A tyrosine, the first of three in a row along one strand, sat at the centre of the site on this target, an N-acetyltransferase from Eubacteriales. The binder was a 72-residue minibinder. All structures and effects on binding described here came from computation, and none was measured.

Target sequence: MKDIQTERLILRDASVSDAEDMFEYAKLEEVTKHLSWKPHQTVKDSEKILDALSKEAKEKDSYVLKAIVLKENNKMIGTIDARIFGEGQKDAEFGYCLNPKYWNKGYMSEALKAFMEALHKECSIENIFGSFERENIASKRVMQKNEMYYYETVRRNFKNKGEVELIRYKELRIS

Starting binder sequence: MPKRLSKADLEEIVEENPEFLAEMPGLDDPEELRELLEAAAENPEMQHIARNAIQDPDFVEDFFRGLRRMRR

That tyrosine was Tyr149, followed by Tyr150 and Tyr151. The binder met the row with Ile49, Asn52 and His48 from helix 4 and with Phe59, Asp62 and Arg65 from helix 5. Each design below carried one binder edit, made on the incumbent (the best design so far) and compared with it.

Asp62Ala, in helix 5, was predicted to impair binding. The aspartate had rested against the target's Tyr149 and hydrogen-bonded to Gln144, Tyr169 and the backbone of Tyr150. A methyl group can make none of those bonds, which may be why this design could not be placed reliably on the target.

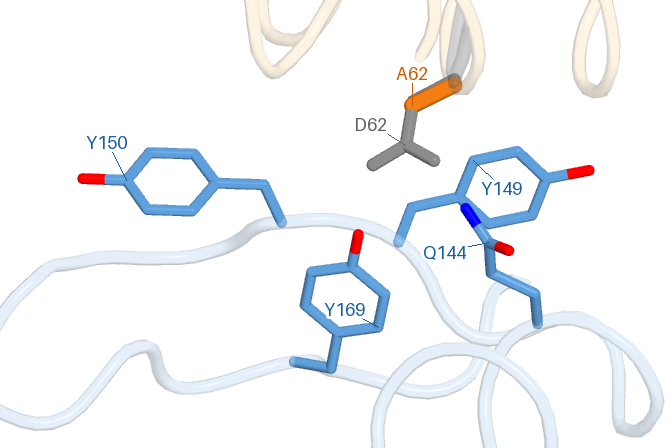
Asp62Ala laid onto the earlier design's pose, with the old side chain gray, the new one orange, and target Gln144, Tyr149, Tyr150 and Tyr169 blue. Throughout, dashed lines are the polar contacts of just the one model drawn; the text follows the consensus of the predictions, so the two can differ.

Phe59Tyr, also in helix 5, left predicted binding about the same. The ring stayed against target Tyr150 but left Ile167. Elsewhere, binder Asp58 lost its salt bridge to target Arg134, and binder Glu61 and Asp62 lost their hydrogen bonds to Gln144 and Tyr169, respectively, at little apparent cost.

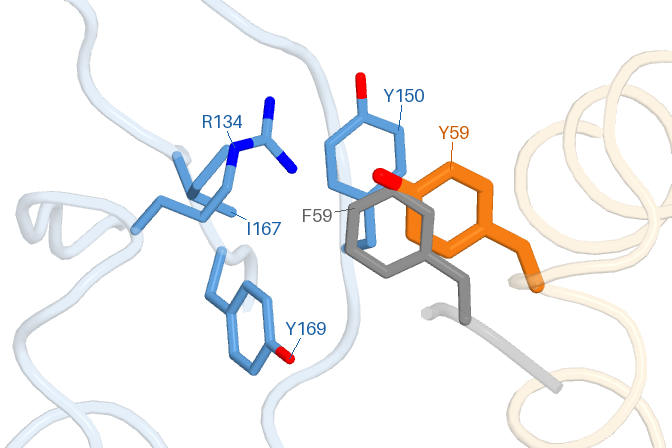
Phe59Tyr with target Arg134, Tyr150, Ile167 and Tyr169.

Phe59Arg ranked about level with the start, which remained the incumbent. Arginine kept the contact with target Tyr150 and gave up the same interactions as tyrosine had. Binder Asn43 gained a hydrogen bond to the target's Arg173 backbone, and binder Met46 settled against Leu172. Having a positive charge near target Arg134 may have offset those additions.

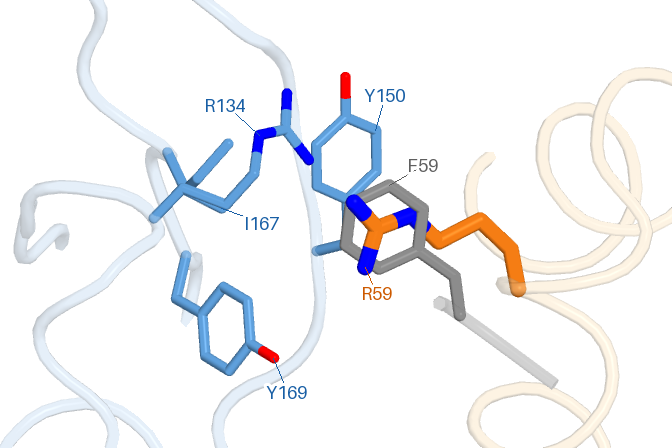
Phe59Arg with target Arg134, Tyr150, Ile167 and Tyr169.

Phe59His was predicted to improve binding, and this design became the incumbent. Histidine lay against target Tyr150, with the same losses and gains as arginine, plus a hydrogen bond from binder Asn52 to the target's Tyr151 backbone. A small, mostly neutral ring plausibly let helix 4 settle without repelling Arg134.

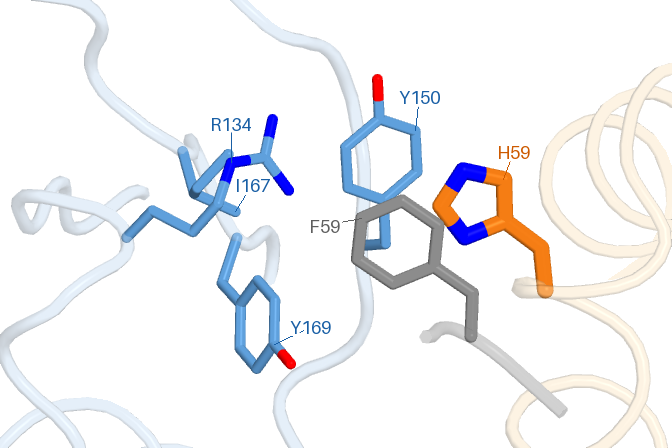
Phe59His with target Arg134, Tyr150, Ile167 and Tyr169.

With Arg65Gln, in helix 5, predicted binding was weaker. Arginine had hydrogen-bonded to the backbone of target Gln144 and Met148 and lain along Gln144 and Tyr149, while its own backbone bonded to Tyr149. The glutamine design had no dependable binding geometry, perhaps because the shorter, neutral side chain could not span those backbone groups.

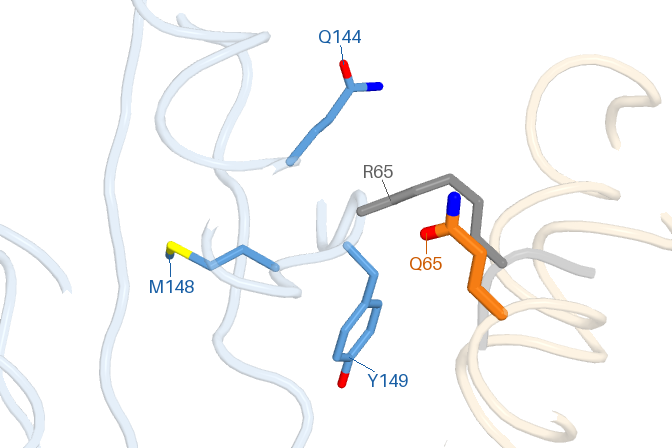
Arg65Gln beside target Gln144, Met148 and Tyr149.

Asn52Glu, in helix 4, made little difference to expected affinity and was not kept. Glutamate preserved the packing against target Tyr150 but dropped the hydrogen bond to the Tyr151 backbone. That bond therefore seemed dispensable, and unlikely to explain the histidine's advantage alone.

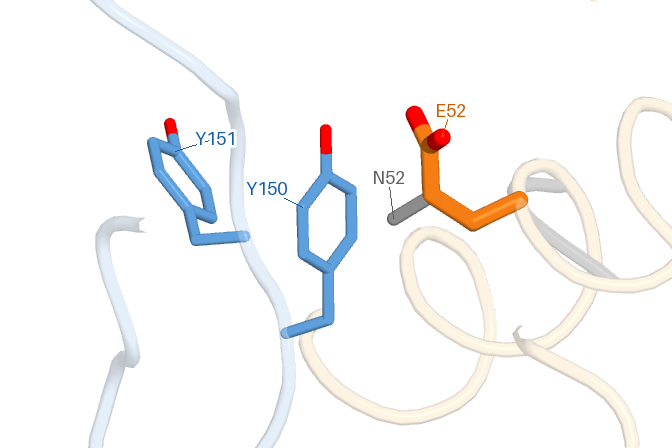
Asn52Glu beside target Tyr150 and Tyr151.

Arg69Lys, near the end of helix 5, ranked lower than the incumbent. Lysine retained both the charge and arginine's contacts with target Glu147, Leu172 and Ile174. Binder Asn52 lost its bond to Tyr151, but that loss had been tolerated before, so the contacts offered no clear explanation.

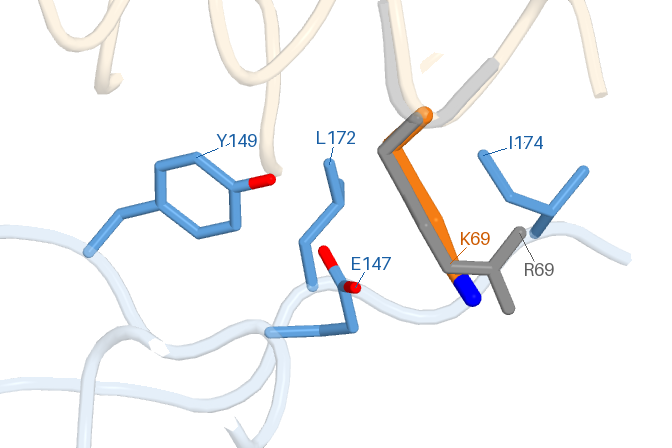
Arg69Lys among target Glu147, Tyr149, Leu172 and Ile174.

Asn52Arg brought a large predicted loss. Where asparagine had fitted against target Tyr150 and the Tyr151 backbone, the arginine design yielded no trustworthy arrangement of the complex. Since glutamate was accepted here, the greater length or the positive charge was the likely problem.

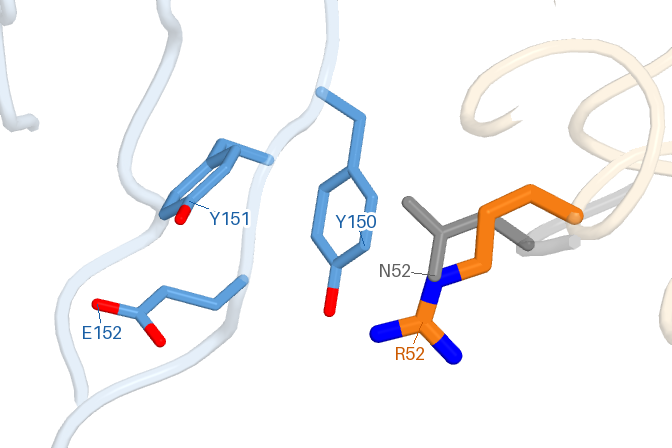
Asn52Arg near target Tyr150, Tyr151 and Glu152.

Arg69Trp was expected to reduce affinity. The indole covered target Glu147, Leu172 and Ile174 as arginine had, and the bond from binder Asn52 to Tyr151 again disappeared. A broad aromatic surface apparently could not stand in for the guanidinium group.

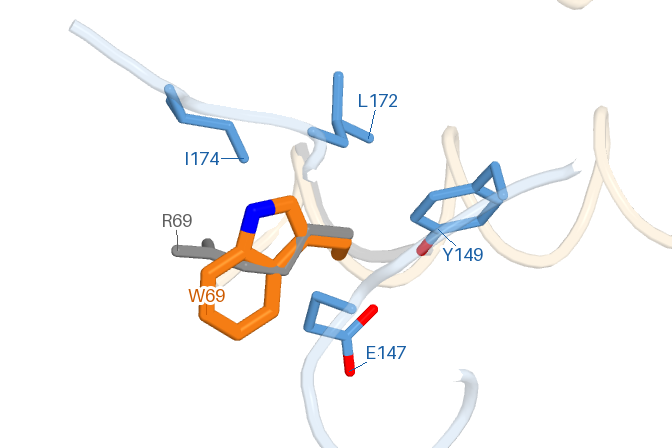
Arg69Trp among target Glu147, Tyr149, Leu172 and Ile174.

Arg65Phe ranked far lower. The binder's position on the target became uncertain, so no new contacts could be assigned. A phenyl ring has no hydrogen-bond donors for the backbone of target Gln144 and Met148, and its rigid bulk may have made it a poorer substitute than glutamine.

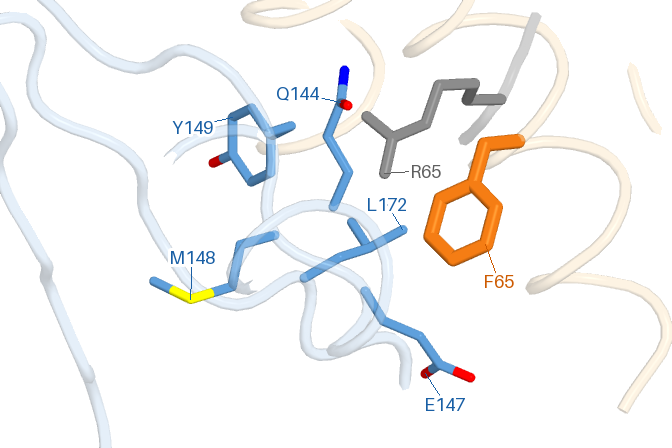
Arg65Phe with target Gln144, Glu147, Met148, Tyr149 and Leu172.

Gly66Gln, in helix 5, was predicted to impair binding severely. Glycine had only grazed target Tyr149 and Leu172, and with glutamine no convincing complex emerged. The lack of a side chain probably let the helix approach the target closely, so a position with little contact could still be tightly constrained.

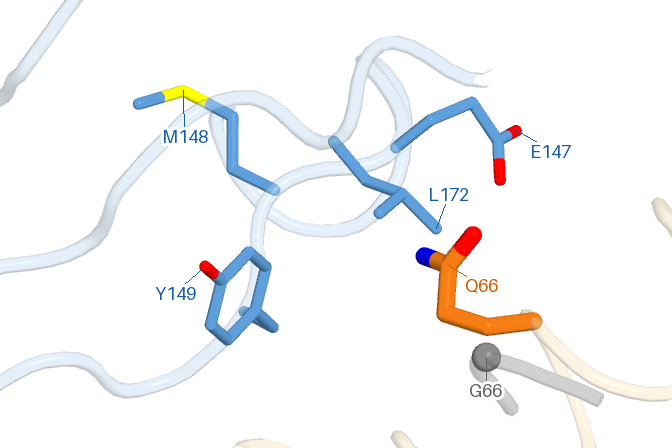
Gly66Gln with target Glu147, Met148, Tyr149 and Leu172.

Arg65Asn gave a predicted loss. Asparagine made no lasting contact in place of arginine's network with target Gln144, Met148 and Tyr149. The rest of the interface shifted: binder Glu45 bonded to the target's Arg173 backbone, and binder Ile49 and Arg69 made new contacts with Leu172, while binder Asn43, Met46 and Asn52 lost the interactions gained with Phe59His. The exchange evidently did not make up for the arginine.

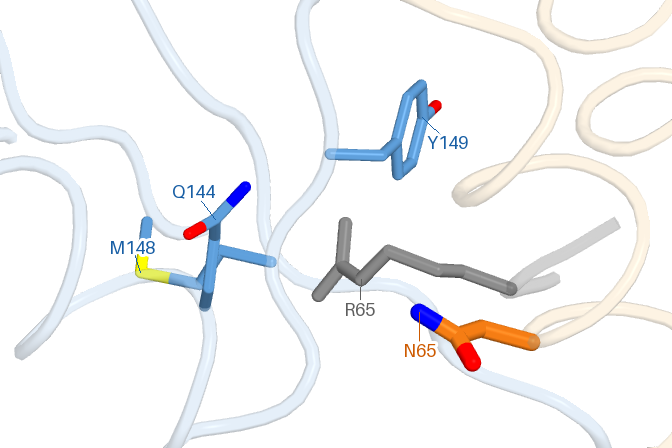
Arg65Asn beside target Gln144, Met148 and Tyr149.

Predicted binding was weaker with Arg69Met. Methionine touched the same target residues, Glu147, Leu172 and Ile174, and nothing changed elsewhere, leaving the drop unexplained by contacts. Taken with lysine and tryptophan, it suggested a preference for arginine's combination of reach, flat shape and charge near Glu147.

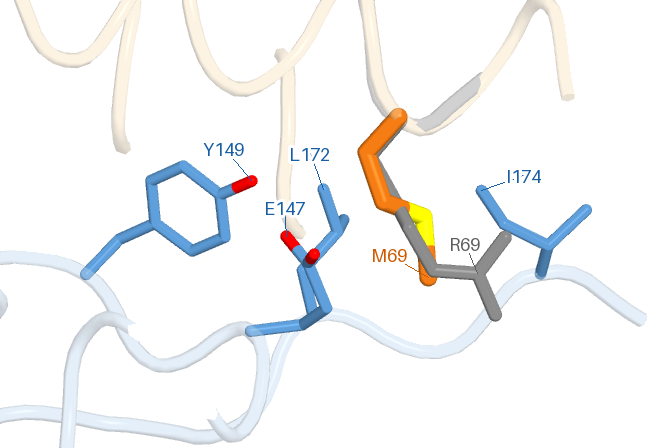
Arg69Met among target Glu147, Tyr149, Leu172 and Ile174.

Glu45Asp, in helix 4, was expected to enhance affinity greatly, and it joined Phe59His in the new incumbent. Glutamate had formed a salt bridge with target Lys170 and leaned on both Lys170 and Leu172. Aspartate gave up the packing against Lys170 but kept the bridge and the Leu172 contact, and it added a hydrogen bond to the Arg173 backbone. Being one methylene shorter seemingly placed the carboxylate where it could serve both polar partners.

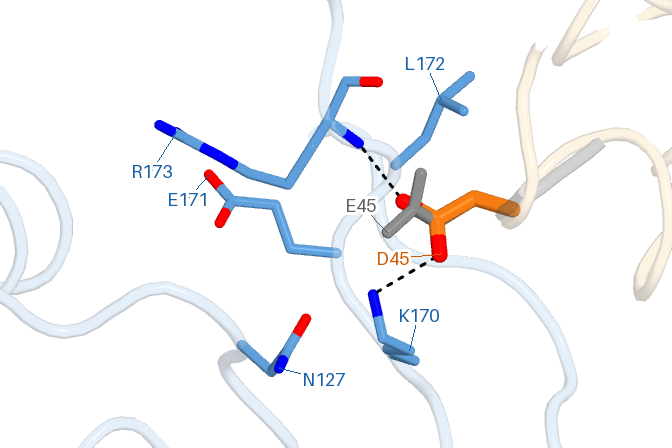
Glu45Asp with target Asn127, Lys170, Glu171, Leu172 and Arg173.

Ile49Tyr, a turn further along helix 4, ranked far below that incumbent. Isoleucine had simply rested on target Tyr149. Tyrosine also reached Tyr150 and Leu172 and bonded to the backbone of Lys170 and Leu172, while binder Asp45 gained packing with Lys170 and binder Arg69 a salt bridge with Glu147. However, binder Arg65 lost its hold on target Gln144 and Met148. The larger ring probably disturbed interactions worth more than those it added.

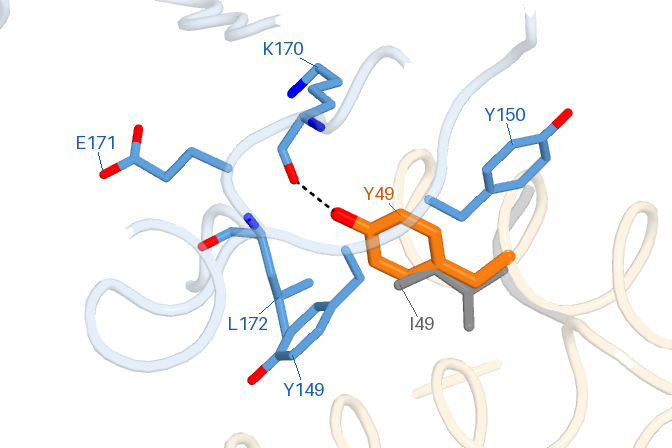
Ile49Tyr with target Tyr149, Tyr150, Lys170, Glu171 and Leu172.

Asp62Ser made predicted binding much weaker. In the incumbent, aspartate still lay against target Tyr149 and bonded to the Tyr150 backbone, whereas serine scarcely reached either residue. A new salt bridge from binder Arg69 to target Glu147 did not rescue the design. As with alanine, the missing carboxylate was the likely cause.

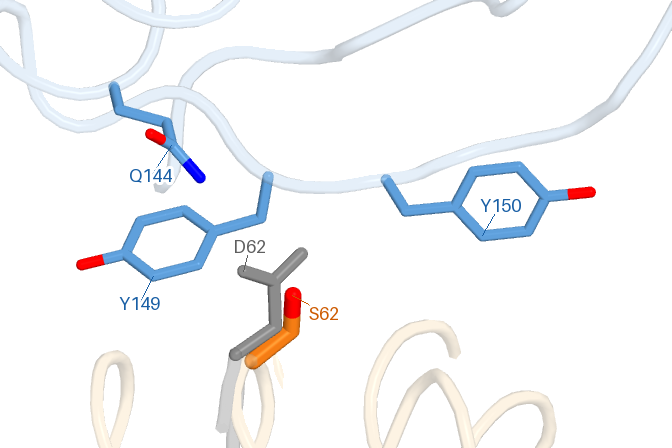
Asp62Ser beside target Gln144, Tyr149 and Tyr150.

The best design of the series carried Phe59His and Glu45Asp. It ranked far higher than the start, and its interface was predicted with confidence.

Final binder sequence: MPKRLSKADLEEIVEENPEFLAEMPGLDDPEELRELLEAAAENPDMQHIARNAIQDPDHVEDFFRGLRRMRR

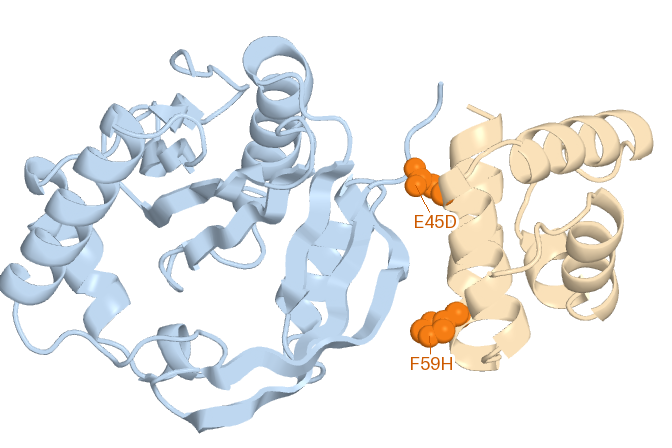
The whole final complex, with the target pale blue, the binder pale orange, and the side chains changed by Glu45Asp and Phe59His as orange spheres.

Overall, the predictions favored a binder that covered the target's tyrosine row and hydrogen-bonded to the exposed backbone in and around it. On helix 5, that meant aspartate at 62 for the Tyr150 backbone, arginine at 65 for the Gln144 and Met148 backbone, and arginine at 69 across Glu147, Leu172 and Ile174. At 59, beside Tyr150, histidine was preferred to phenylalanine, tyrosine or arginine. On helix 4, they favored the short acid aspartate at 45, between Lys170 and the Arg173 backbone, and the compact isoleucine at 49 against Tyr149. Binder His48 bonded to the Tyr151 backbone but was never varied, and position 52 accepted asparagine or glutamate.

The changes to avoid, by these predictions, were added bulk at binder positions 49 and 66, arginine at 52, a trimmed side chain at 62, and any of the tested replacements for the arginines at 65 and 69.